The target is a ribbon-helix-helix protein CopG domain-containing protein, possibly just one domain of it.

Target sequence: MAGSVLPIRLDPVLKKRLTAKAKAEGRSVSEQVRYYALLAMIAEENPELPLSMIQDILEGDEQAKQGLLEPYPWGVL

Starting antibody Fv, with heavy (HC) and light (LC) chains each numbered sequentially: VH: QVQLQQPGTDLVKPGASVKLSCKASGYSFDHSFLHWVKQRPGQGLEWIGNILIELSKANQNEKFKNKATLTVDKSSSTAYMHLSSLTSEDSAVYYCAITVKGQAYWGQGTTLTVSS VL: DIVMTQSQKFMSTSVGDRVSVTCKASQNIDRYLAWYQQKPGQSPKALIYSASNRQSGVPDRFTGSGSGTDFTLTISDVQSEDLTEYFCEQLYTSPHTFGGGTKLEIK

Predicted complex (target, then binder):
């Protein structure tokens, strides 16, 4: 099945902050949004675990996926 | 409601391998961690590791990195622990446990006996 | 590894008493501590997560408290079924580690 795009409206301040954070972390903006969404969902389901522990397992996965270069998904489709 | 099913016993010879199973049911576990815990008689509980079911990503106690391999079949919500090169030190009860919104649920445990 | 110490292996109590089981972490674990009960021949049963949050279905006579390095499980109005073993677990960092256990016995 082909993937799909979920367009979202972001206020300009949030978009600017996400863009800066993505650059600092070496991610595309889309990757940064996916990371935060997944992190938040996992954290809500696991209040017994510190956020840093959840981040460690997710960041290990990010490093293993080395080299996937994507423009913003909404511009590539 | 949340239930974890484990086989009750397994008997294996030294040097062999075994694959222990833990089937989770009664909830959606996509964002859950499933944990494996070892308990030997007269000794405390020892955390082997966990696996984040959605990503199939394991985090393991370094003590067990060459002994245990954790996997999951997401479609059946069944976790597996493969134990290799079995010795008598591996004879124990092995529990799986899963957390859902902070609540922890434990399986009945599998009693593994490694007998020469 | 973070060492979890339950300094009392055995504690004597009577039905109706109030008893406190202690757990000390070798370093600050914030609130990332759980308490479990284990009866002989049974799997552990979760009582408390995040130091003070009672698991659903656990009687309110079980109370968790503490943060940082010093944690307490308090059982008010001890019942006969409570005369069993309790242990803590830290979930602050990998590997997760357990206390050695405290067995409550009849006085």
């Amino acid at each position: 099945m082909a993937g799909s795009v979920l367009p979202i409206r972001l206020d300009p301040v949030l978009k600017k902050r996400l863009t800066a954070k993505a650059k600092a972390e070496g991610r595309s903006v889309s990757e940064q949004v996916r990371y935060y969404a997944l992190l938040a969902m996992i954290a809500e389901e696991n209040p017994e675990l510190p956020l840093s522990m959840i981040q460690d397992i997710l960041e290990g996965d990010e490093q293993a996926k080395q080299g996937l270069l994507e423009p913003y998904p909404w511009g590539v489709l | 409601q949340v239930q974890l099913q484990q086989p009750g016993t397994d008997l294996v010879k030294p040097g062999a391998s075994v694959k222990l199973s833990c089937k989770a049911s009664g909830y959606s576990f996509d964002h859950s961690f499933l944990h494996w815990v070892k308990q030997r008689p007269g000794q405390g509980l020892e955390w082997i590791g966990n696996i984040l079911i959605e990503l199939s990503k394991a985090n393991q106690n370094e003590k067990f990195k060459n002994k245990a391999t954790l996997t999951v079949d997401k479609s059946s919500s069944t976790a597996y622990m493969h134990l290799s090169s079995l010795t008598s030190e591996d004879s124990a009860v092995y529990y799986c446990a899963i957390t859902v919104k902070g609540q922890a649920y434990w399986g009945q445990g599998t009693t593994l006996t490694v007998s020469s | 590894d973070i060492v979890m110490t339950q300094s009392q292996k055995f504690m004597s109590t009577s039905v109706g008493d109030r008893v406190s089981v202690t757990c000390k972490a070798s370093q600050n674990i914030d609130r990332y501590l759980a308490w479990y009960q284990q009866k002989p021949g049974q799997s552990p049963k979760a009582l408390i997560y995040s130091a003070s949050n009672r698991q659903s279905g656990v009687p309110d006579r079980f109370t968790g408290s503490g943060s940082g390095t010093d944690f307490t499980l308090t059982i008010s109005d001890v019942q006969s079924e409570d005369l069993t073993e309790y242990f803590c677990e830290q979930l602050y960092t990998s590997p997760h580690t357990f206390g050695g256990g405290t067995k409550l016995e009849i006085k």

Every structure and outcome here comes from computer prediction, and none has been measured at the bench.

## Step 1: HC F33W

What happens when tryptophan replaces phenylalanine in CDR-H1?

Prediction: The variant is a far poorer predicted binder than the baseline, which for now is the starting design. HC F33 lies against target I42, N46, L49 and I57, a mostly hydrophobic patch where two helices and their connecting loop meet. The variant cannot be placed reliably, so its contacts are unknown, but the larger ring may simply not fit.

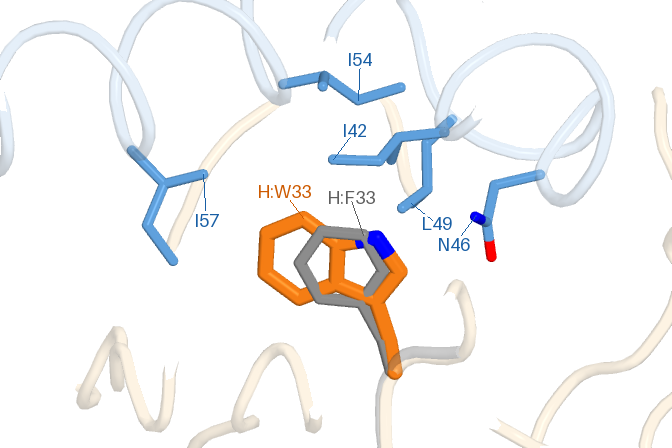
HC F33W laid onto the baseline pose near target I42, N46, L49, I54 and I57, with the old side chain gray, the new one orange and target residues blue. The close-ups each come from a single predicted structure, whose polar contacts are dashed; the description keeps to bonds found in a majority of the models.

## Step 2: HC S32T

Does an extra methyl group matter one position earlier?

Prediction: Predicted affinity hardly moves. HC S32 only brushes target N46, and threonine makes no consistent contact, so there seems to be little at stake. Serine stays.

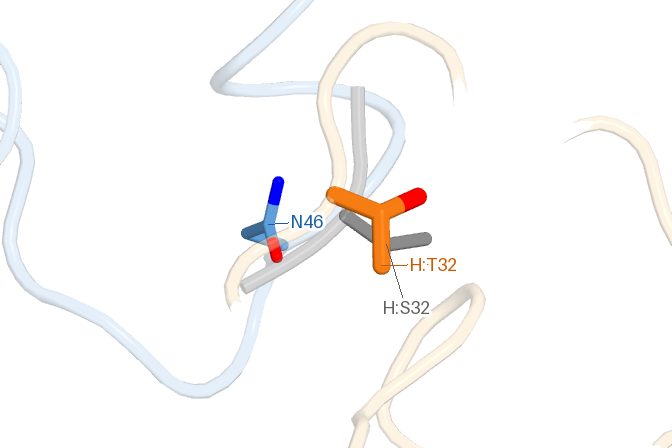
HC S32T beside target N46.

## Step 3: HC G102I

How does CDR-H3 respond to isoleucine in place of glycine?

Prediction: The replacement is predicted to destabilize the complex. HC G102 grazes target E45, P47 and E48. Isoleucine rests on P47, and some new contacts appear, including a hydrogen bond from HC H31 to target E45. However, HC K101 loses its packing and backbone-to-backbone hydrogen bond with E45, and LC Y49 shifts from target E48 to P47. A side chain here probably disrupts the loop's close approach, and glycine is kept.

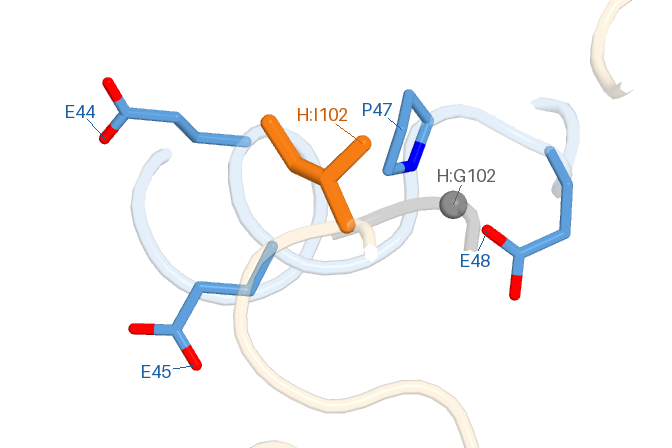
HC G102I with target E44, E45, P47 and E48.

## Step 4: HC L52I and LC L91F

What comes of changing a leucine in CDR-H2 and another in CDR-L3?

Prediction: Predicted affinity falls sharply. In the baseline, HC L52 sits at the edge of target I42, I57 and L58, while LC L91 presses against target L49. The variant has no trustworthy pose. Earlier branching at HC 52 or a bulky ring at LC 91 could spoil the fit, but neither replacement is tested alone. Both leucines remain.

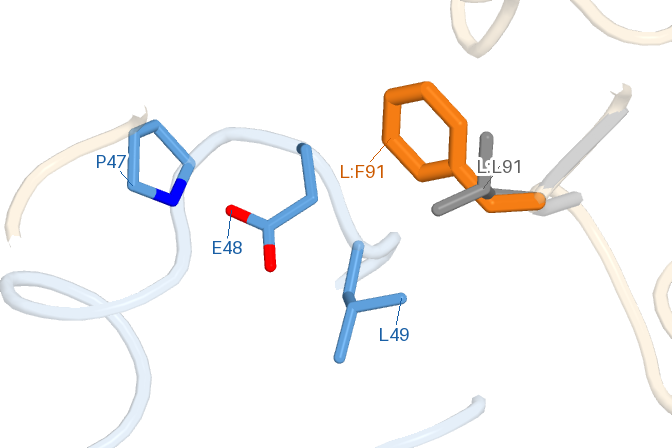
LC L91F laid onto the baseline pose near target P47, E48 and L49.

## Step 5: LC T93I

Does a more hydrophobic residue in CDR-L3 make a difference?

Prediction: The modelled complex is about as stable as before. Threonine and isoleucine both just skim target M53, so the added hydrophobic surface apparently finds little to cover. The baseline keeps threonine.

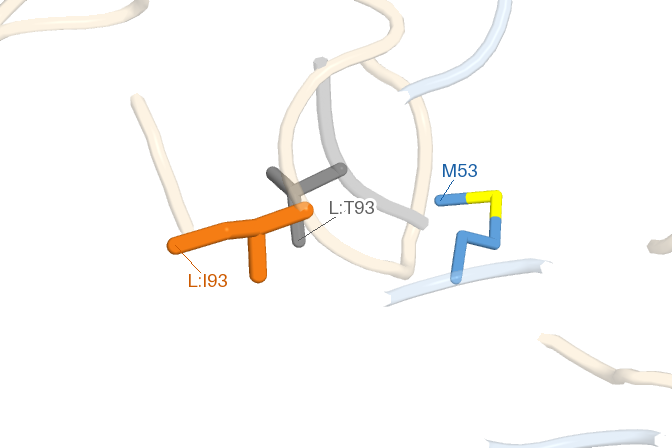
LC T93I near target M53.

## Step 6: LC Y32R

What if arginine takes over from tyrosine in CDR-L1?

Prediction: This is a poorer predicted binder. LC Y32 lies across E48, L49 and P50 in the target's loop. Arginine still touches P50 and hydrogen-bonds to the backbone of P47, E48 and L49. Meanwhile, LC Y49 leaves target E48, LC S50 loses its hydrogen bond to P47, and LC H96 leaves target M53. The new polar bonds seem not to repay the lost packing, so tyrosine stays.

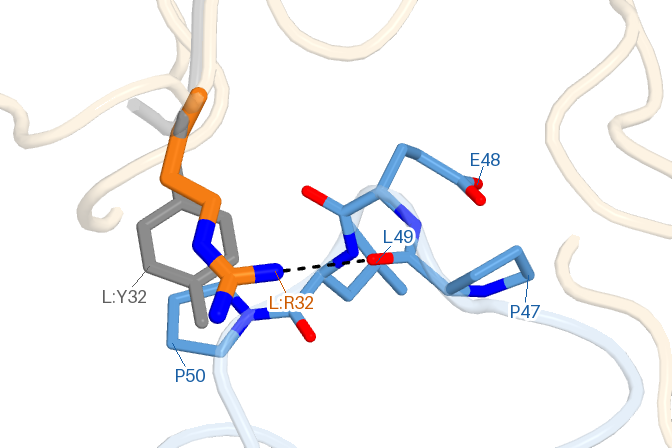
LC Y32R with target P47, E48, L49 and P50.

## Step 7: LC S50A

How much does a serine hydroxyl in CDR-L2 matter?

Prediction: Removing it leaves predicted affinity essentially unchanged. LC S50 hydrogen-bonds to the backbone of target P47. Alanine makes only glancing contact, while the framework residue LC Y49 gains packing on that proline. The bond may be worth little, or the new packing may offset its loss. The replacement is not carried forward.

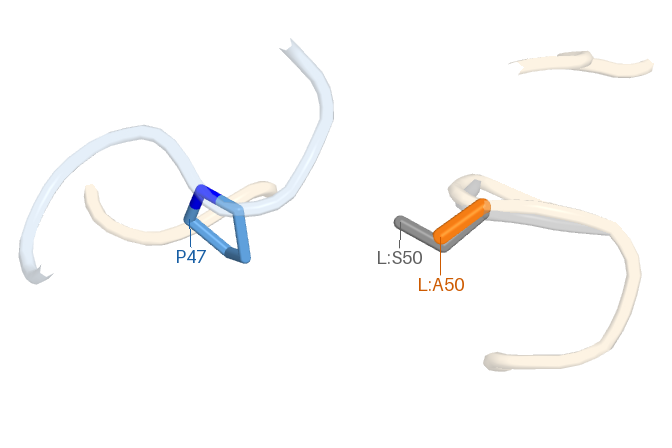
LC S50A near target P47, with the old binder laid onto the new pose.

## Step 8: LC Y32H

How does a smaller ring fare in place of the CDR-L1 tyrosine?

Prediction: Predicted affinity falls. Histidine keeps the packing on target L49 and P50, but trades packing on E48 for a hydrogen bond to its backbone. Further away, HC F33 loses target I42 and LC H96 loses target M53. As with arginine, a polar bond seems a poor substitute for tyrosine's broad face, and the baseline stands.

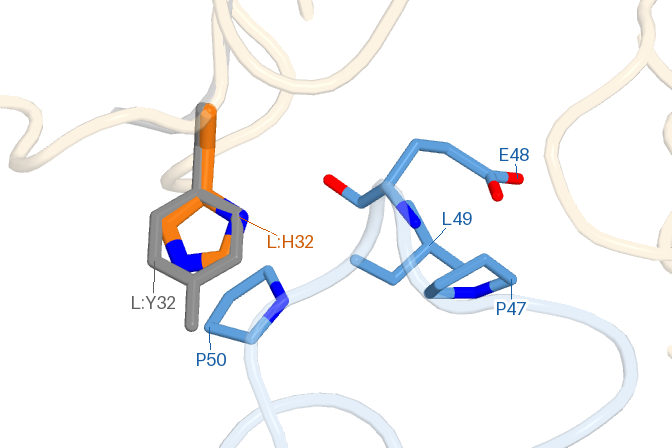
LC Y32H with target P47, E48, L49 and P50, the old binder laid onto the new pose.

## Step 9: HC F33Y/L55S

What follows from adding a hydroxyl in CDR-H1 and swapping leucine for serine in CDR-H2?

Prediction: The pair is predicted to destabilize the complex. Originally, HC F33 fills the patch around target I42, L49 and I57, and HC L55 lightly touches target L38 and L58. The variant's pose is too uncertain to read contacts from. A tight site at HC 33 would fit both this result and the tryptophan one, but L55S may contribute. Neither is kept.

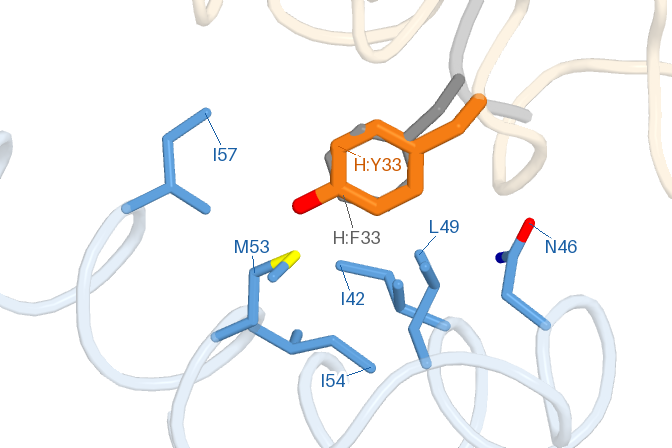
HC F33Y with target I42, N46, L49, M53, I54 and I57.

## Step 10: LC S94A

What does trimming a CDR-L3 serine to alanine do?

Prediction: The variant is neither a better nor a poorer predicted binder. Both small side chains scarcely reach target M53, which suggests the hydroxyl contributes little. The baseline is unchanged.

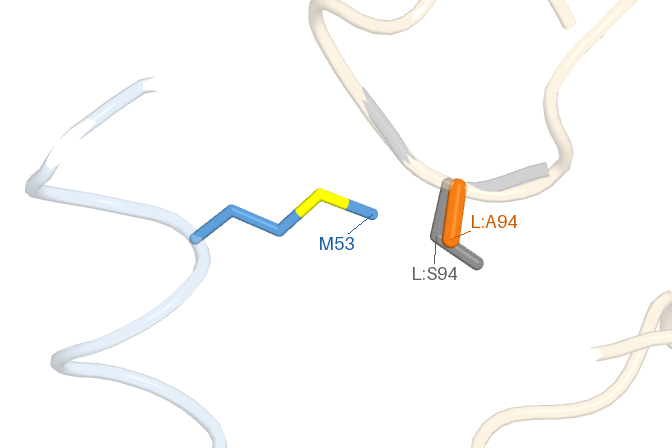
LC S94A near target M53.

## Step 11: LC Y32D/T93G

How do aspartate in CDR-L1 and glycine in CDR-L3 fare together?

Prediction: They give a poorer predicted binder. Aspartate retains only target P50 from tyrosine's footprint, letting go of E48 and L49, and brings a negative charge near that acidic loop. Glycine, like threonine, is marginal to target M53, and HC L55 gains contact with target D61. Losing tyrosine is the likelier cause given the earlier steps, though the pair cannot be separated. Both are dropped.

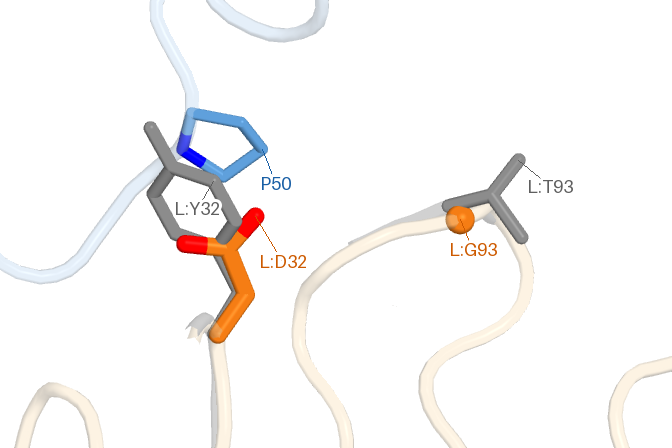
LC Y32D/T93G with target P50, the old binder laid onto the new pose.

## Step 12: LC S94F

What happens with phenylalanine in place of the CDR-L3 serine?

Prediction: The replacement is predicted to stabilize the complex. Where serine only grazes target M53, phenylalanine packs against both M53 and I57 on the same helix. Since alanine made no difference, the gain probably comes from reaching and covering this hydrophobic surface.

Elsewhere, HC L55 meets target D61. The backbones of HC K101 and G102 gain hydrogen bonds with target E45, although K101 no longer packs on it. LC S94F joins the baseline.

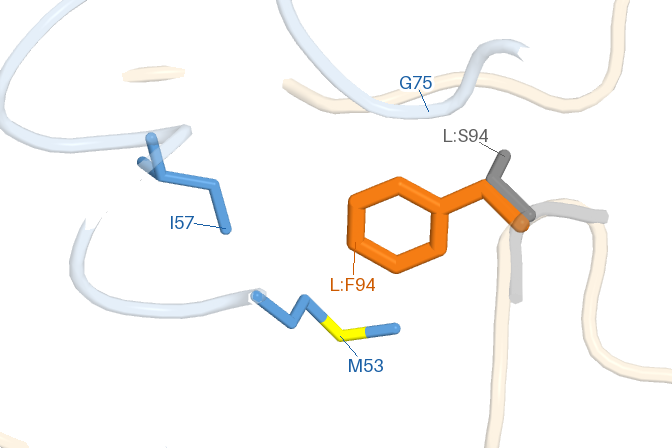
LC S94F with target M53, I57 and G75, the old binder laid onto the new pose.

## Step 13: HC G102N

How does a polar side chain do at the CDR-H3 glycine?

Prediction: Against the new baseline, predicted affinity falls. HC G102 now makes a backbone-to-backbone hydrogen bond with target E45. Asparagine gives that up to lean on target P47, and HC K101 loses its matching bond to E45. Isoleucine broke the same K101 bond, so the trouble seems to be having a side chain here, whether polar or hydrophobic. Glycine stays.

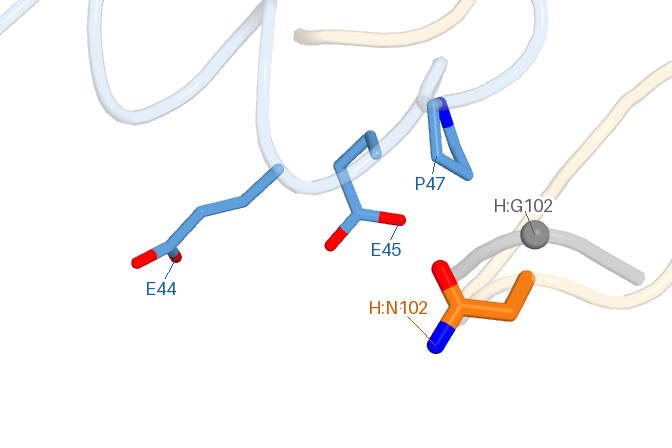
HC G102N with target E44, E45 and P47.

## Step 14: HC H31F and LC H96F

What if histidines in CDR-H1 and CDR-L3 both become phenylalanine?

Prediction: The result is a better predicted binder. HC F31 keeps histidine's packing on target M41 and I42 and its backbone hydrogen bond to N46, and extends along the helix to L38. LC F96 keeps target M53 and adds L49. Nonpolar rings plausibly suit these hydrophobic surfaces better than histidine does, though either replacement could account for most of the gain. Both enter the baseline.

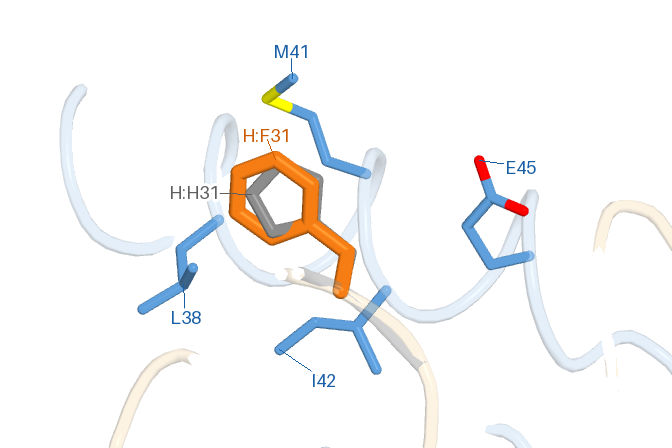
HC H31F with target L38, M41, I42 and E45.

## Step 15: LC N53I/T93S

Do isoleucine in CDR-L2 and serine in CDR-L3 shift the balance?

Prediction: Predicted affinity holds roughly level. LC 53 has no lasting contact with the target as either asparagine or isoleucine, and LC 93 stays on the fringe of target M53. Both positions look peripheral, and neither replacement is adopted.

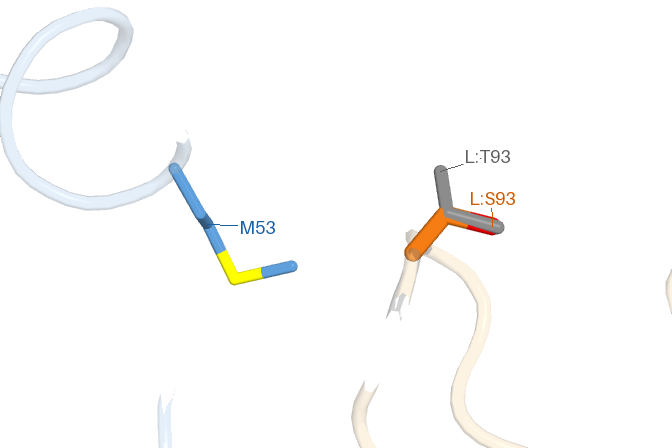
LC T93S near target M53.

## Step 16: HC L34M

What does methionine do in place of the CDR-H1 leucine?

Prediction: It has no clear effect on the predicted stability of the complex. Neither side chain engages the target consistently. Neighboring HC F33 loses a backbone hydrogen bond to target N46, at no evident cost. Leucine remains.

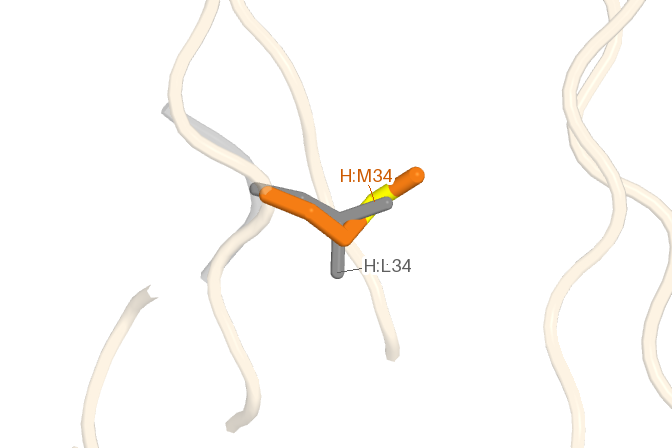
HC L34M, with no target residue close enough to be drawn.

## Step 17: LC Y92N

What happens when the CDR-L3 tyrosine shrinks to asparagine?

Prediction: The variant is a comparable predicted binder. Tyrosine and asparagine each make only faint contact with target P50 and M53. Unlike the ring at LC 32, this one appears dispensable, though the baseline retains it.

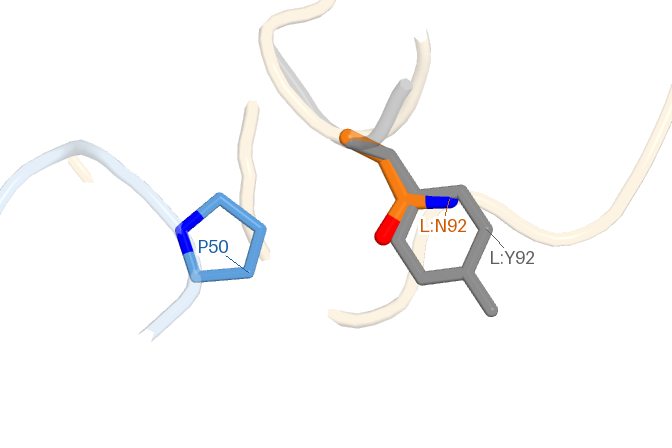
LC Y92N near target P50.

## Step 18: LC Y92W

And what if that tyrosine grows to tryptophan?

Prediction: Predicted affinity stays about the same. Tryptophan turns a light touch on target P50 into real packing and no longer brushes M53. The contacts do not explain why the closer fit brings no gain. Tyrosine is kept.

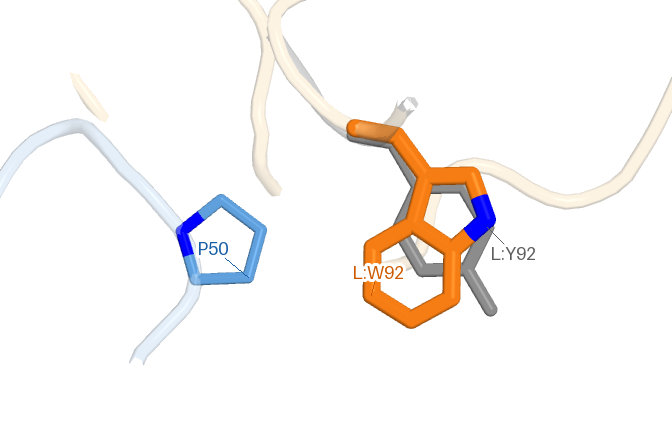
LC Y92W near target P50.

## What this target wants

The best design comes from step 14 and carries HC H31F and LC S94F/H96F. It is a far better predicted binder than the starting design, although its modelled interface is only moderately certain.

Final sequence: VH: QVQLQQPGTDLVKPGASVKLSCKASGYSFDFSFLHWVKQRPGQGLEWIGNILIELSKANQNEKFKNKATLTVDKSSSTAYMHLSSLTSEDSAVYYCAITVKGQAYWGQGTTLTVSS VL: DIVMTQSQKFMSTSVGDRVSVTCKASQNIDRYLAWYQQKPGQSPKALIYSASNRQSGVPDRFTGSGSGTDFTLTISDVQSEDLTEYFCEQLYTFPFTFGGGTKLEIK

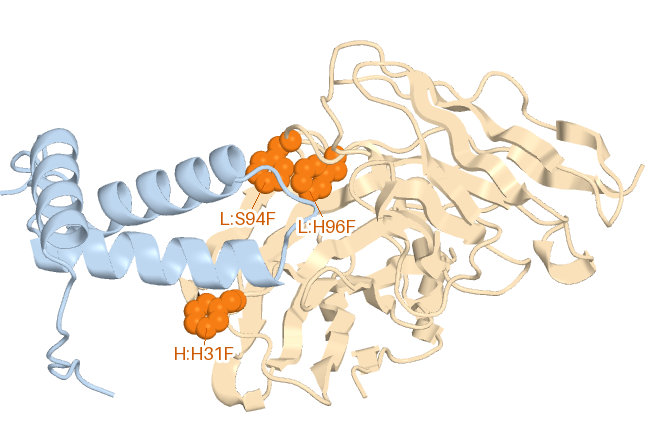
The whole final complex, with the target pale blue, the binder pale orange and side chains that differ from the start as orange spheres.

Above all, the predictions favor phenylalanines covering the target's hydrophobic helix faces. HC F31 covers target L38, M41 and I42, HC F33 sits among I42, L49 and I57, LC F94 covers M53 and I57, and LC F96 spans L49 and M53. Of the added rings, only LC F94 shows a predicted benefit on its own.

At the target's loop, they favor the broad ring of LC Y32 over L49 and P50, with LC L91 against L49. LC Y49 and a hydrogen bond from HC T99 also engage target E48, though neither is varied. Glycine is favored at HC 102, where it and HC K101 pair with the backbone of target E45.

The predictions argue against tryptophan at HC 33, side chains at HC 102, and trading LC Y32 for smaller or charged residues, even when new hydrogen bonds form. HC F33Y/L55S and HC L52I with LC L91F are disfavored as pairs. HC 32 and 34 and LC 50, 53, 92 and 93 show some tolerance, but none of the replacements tried there offers a predicted gain.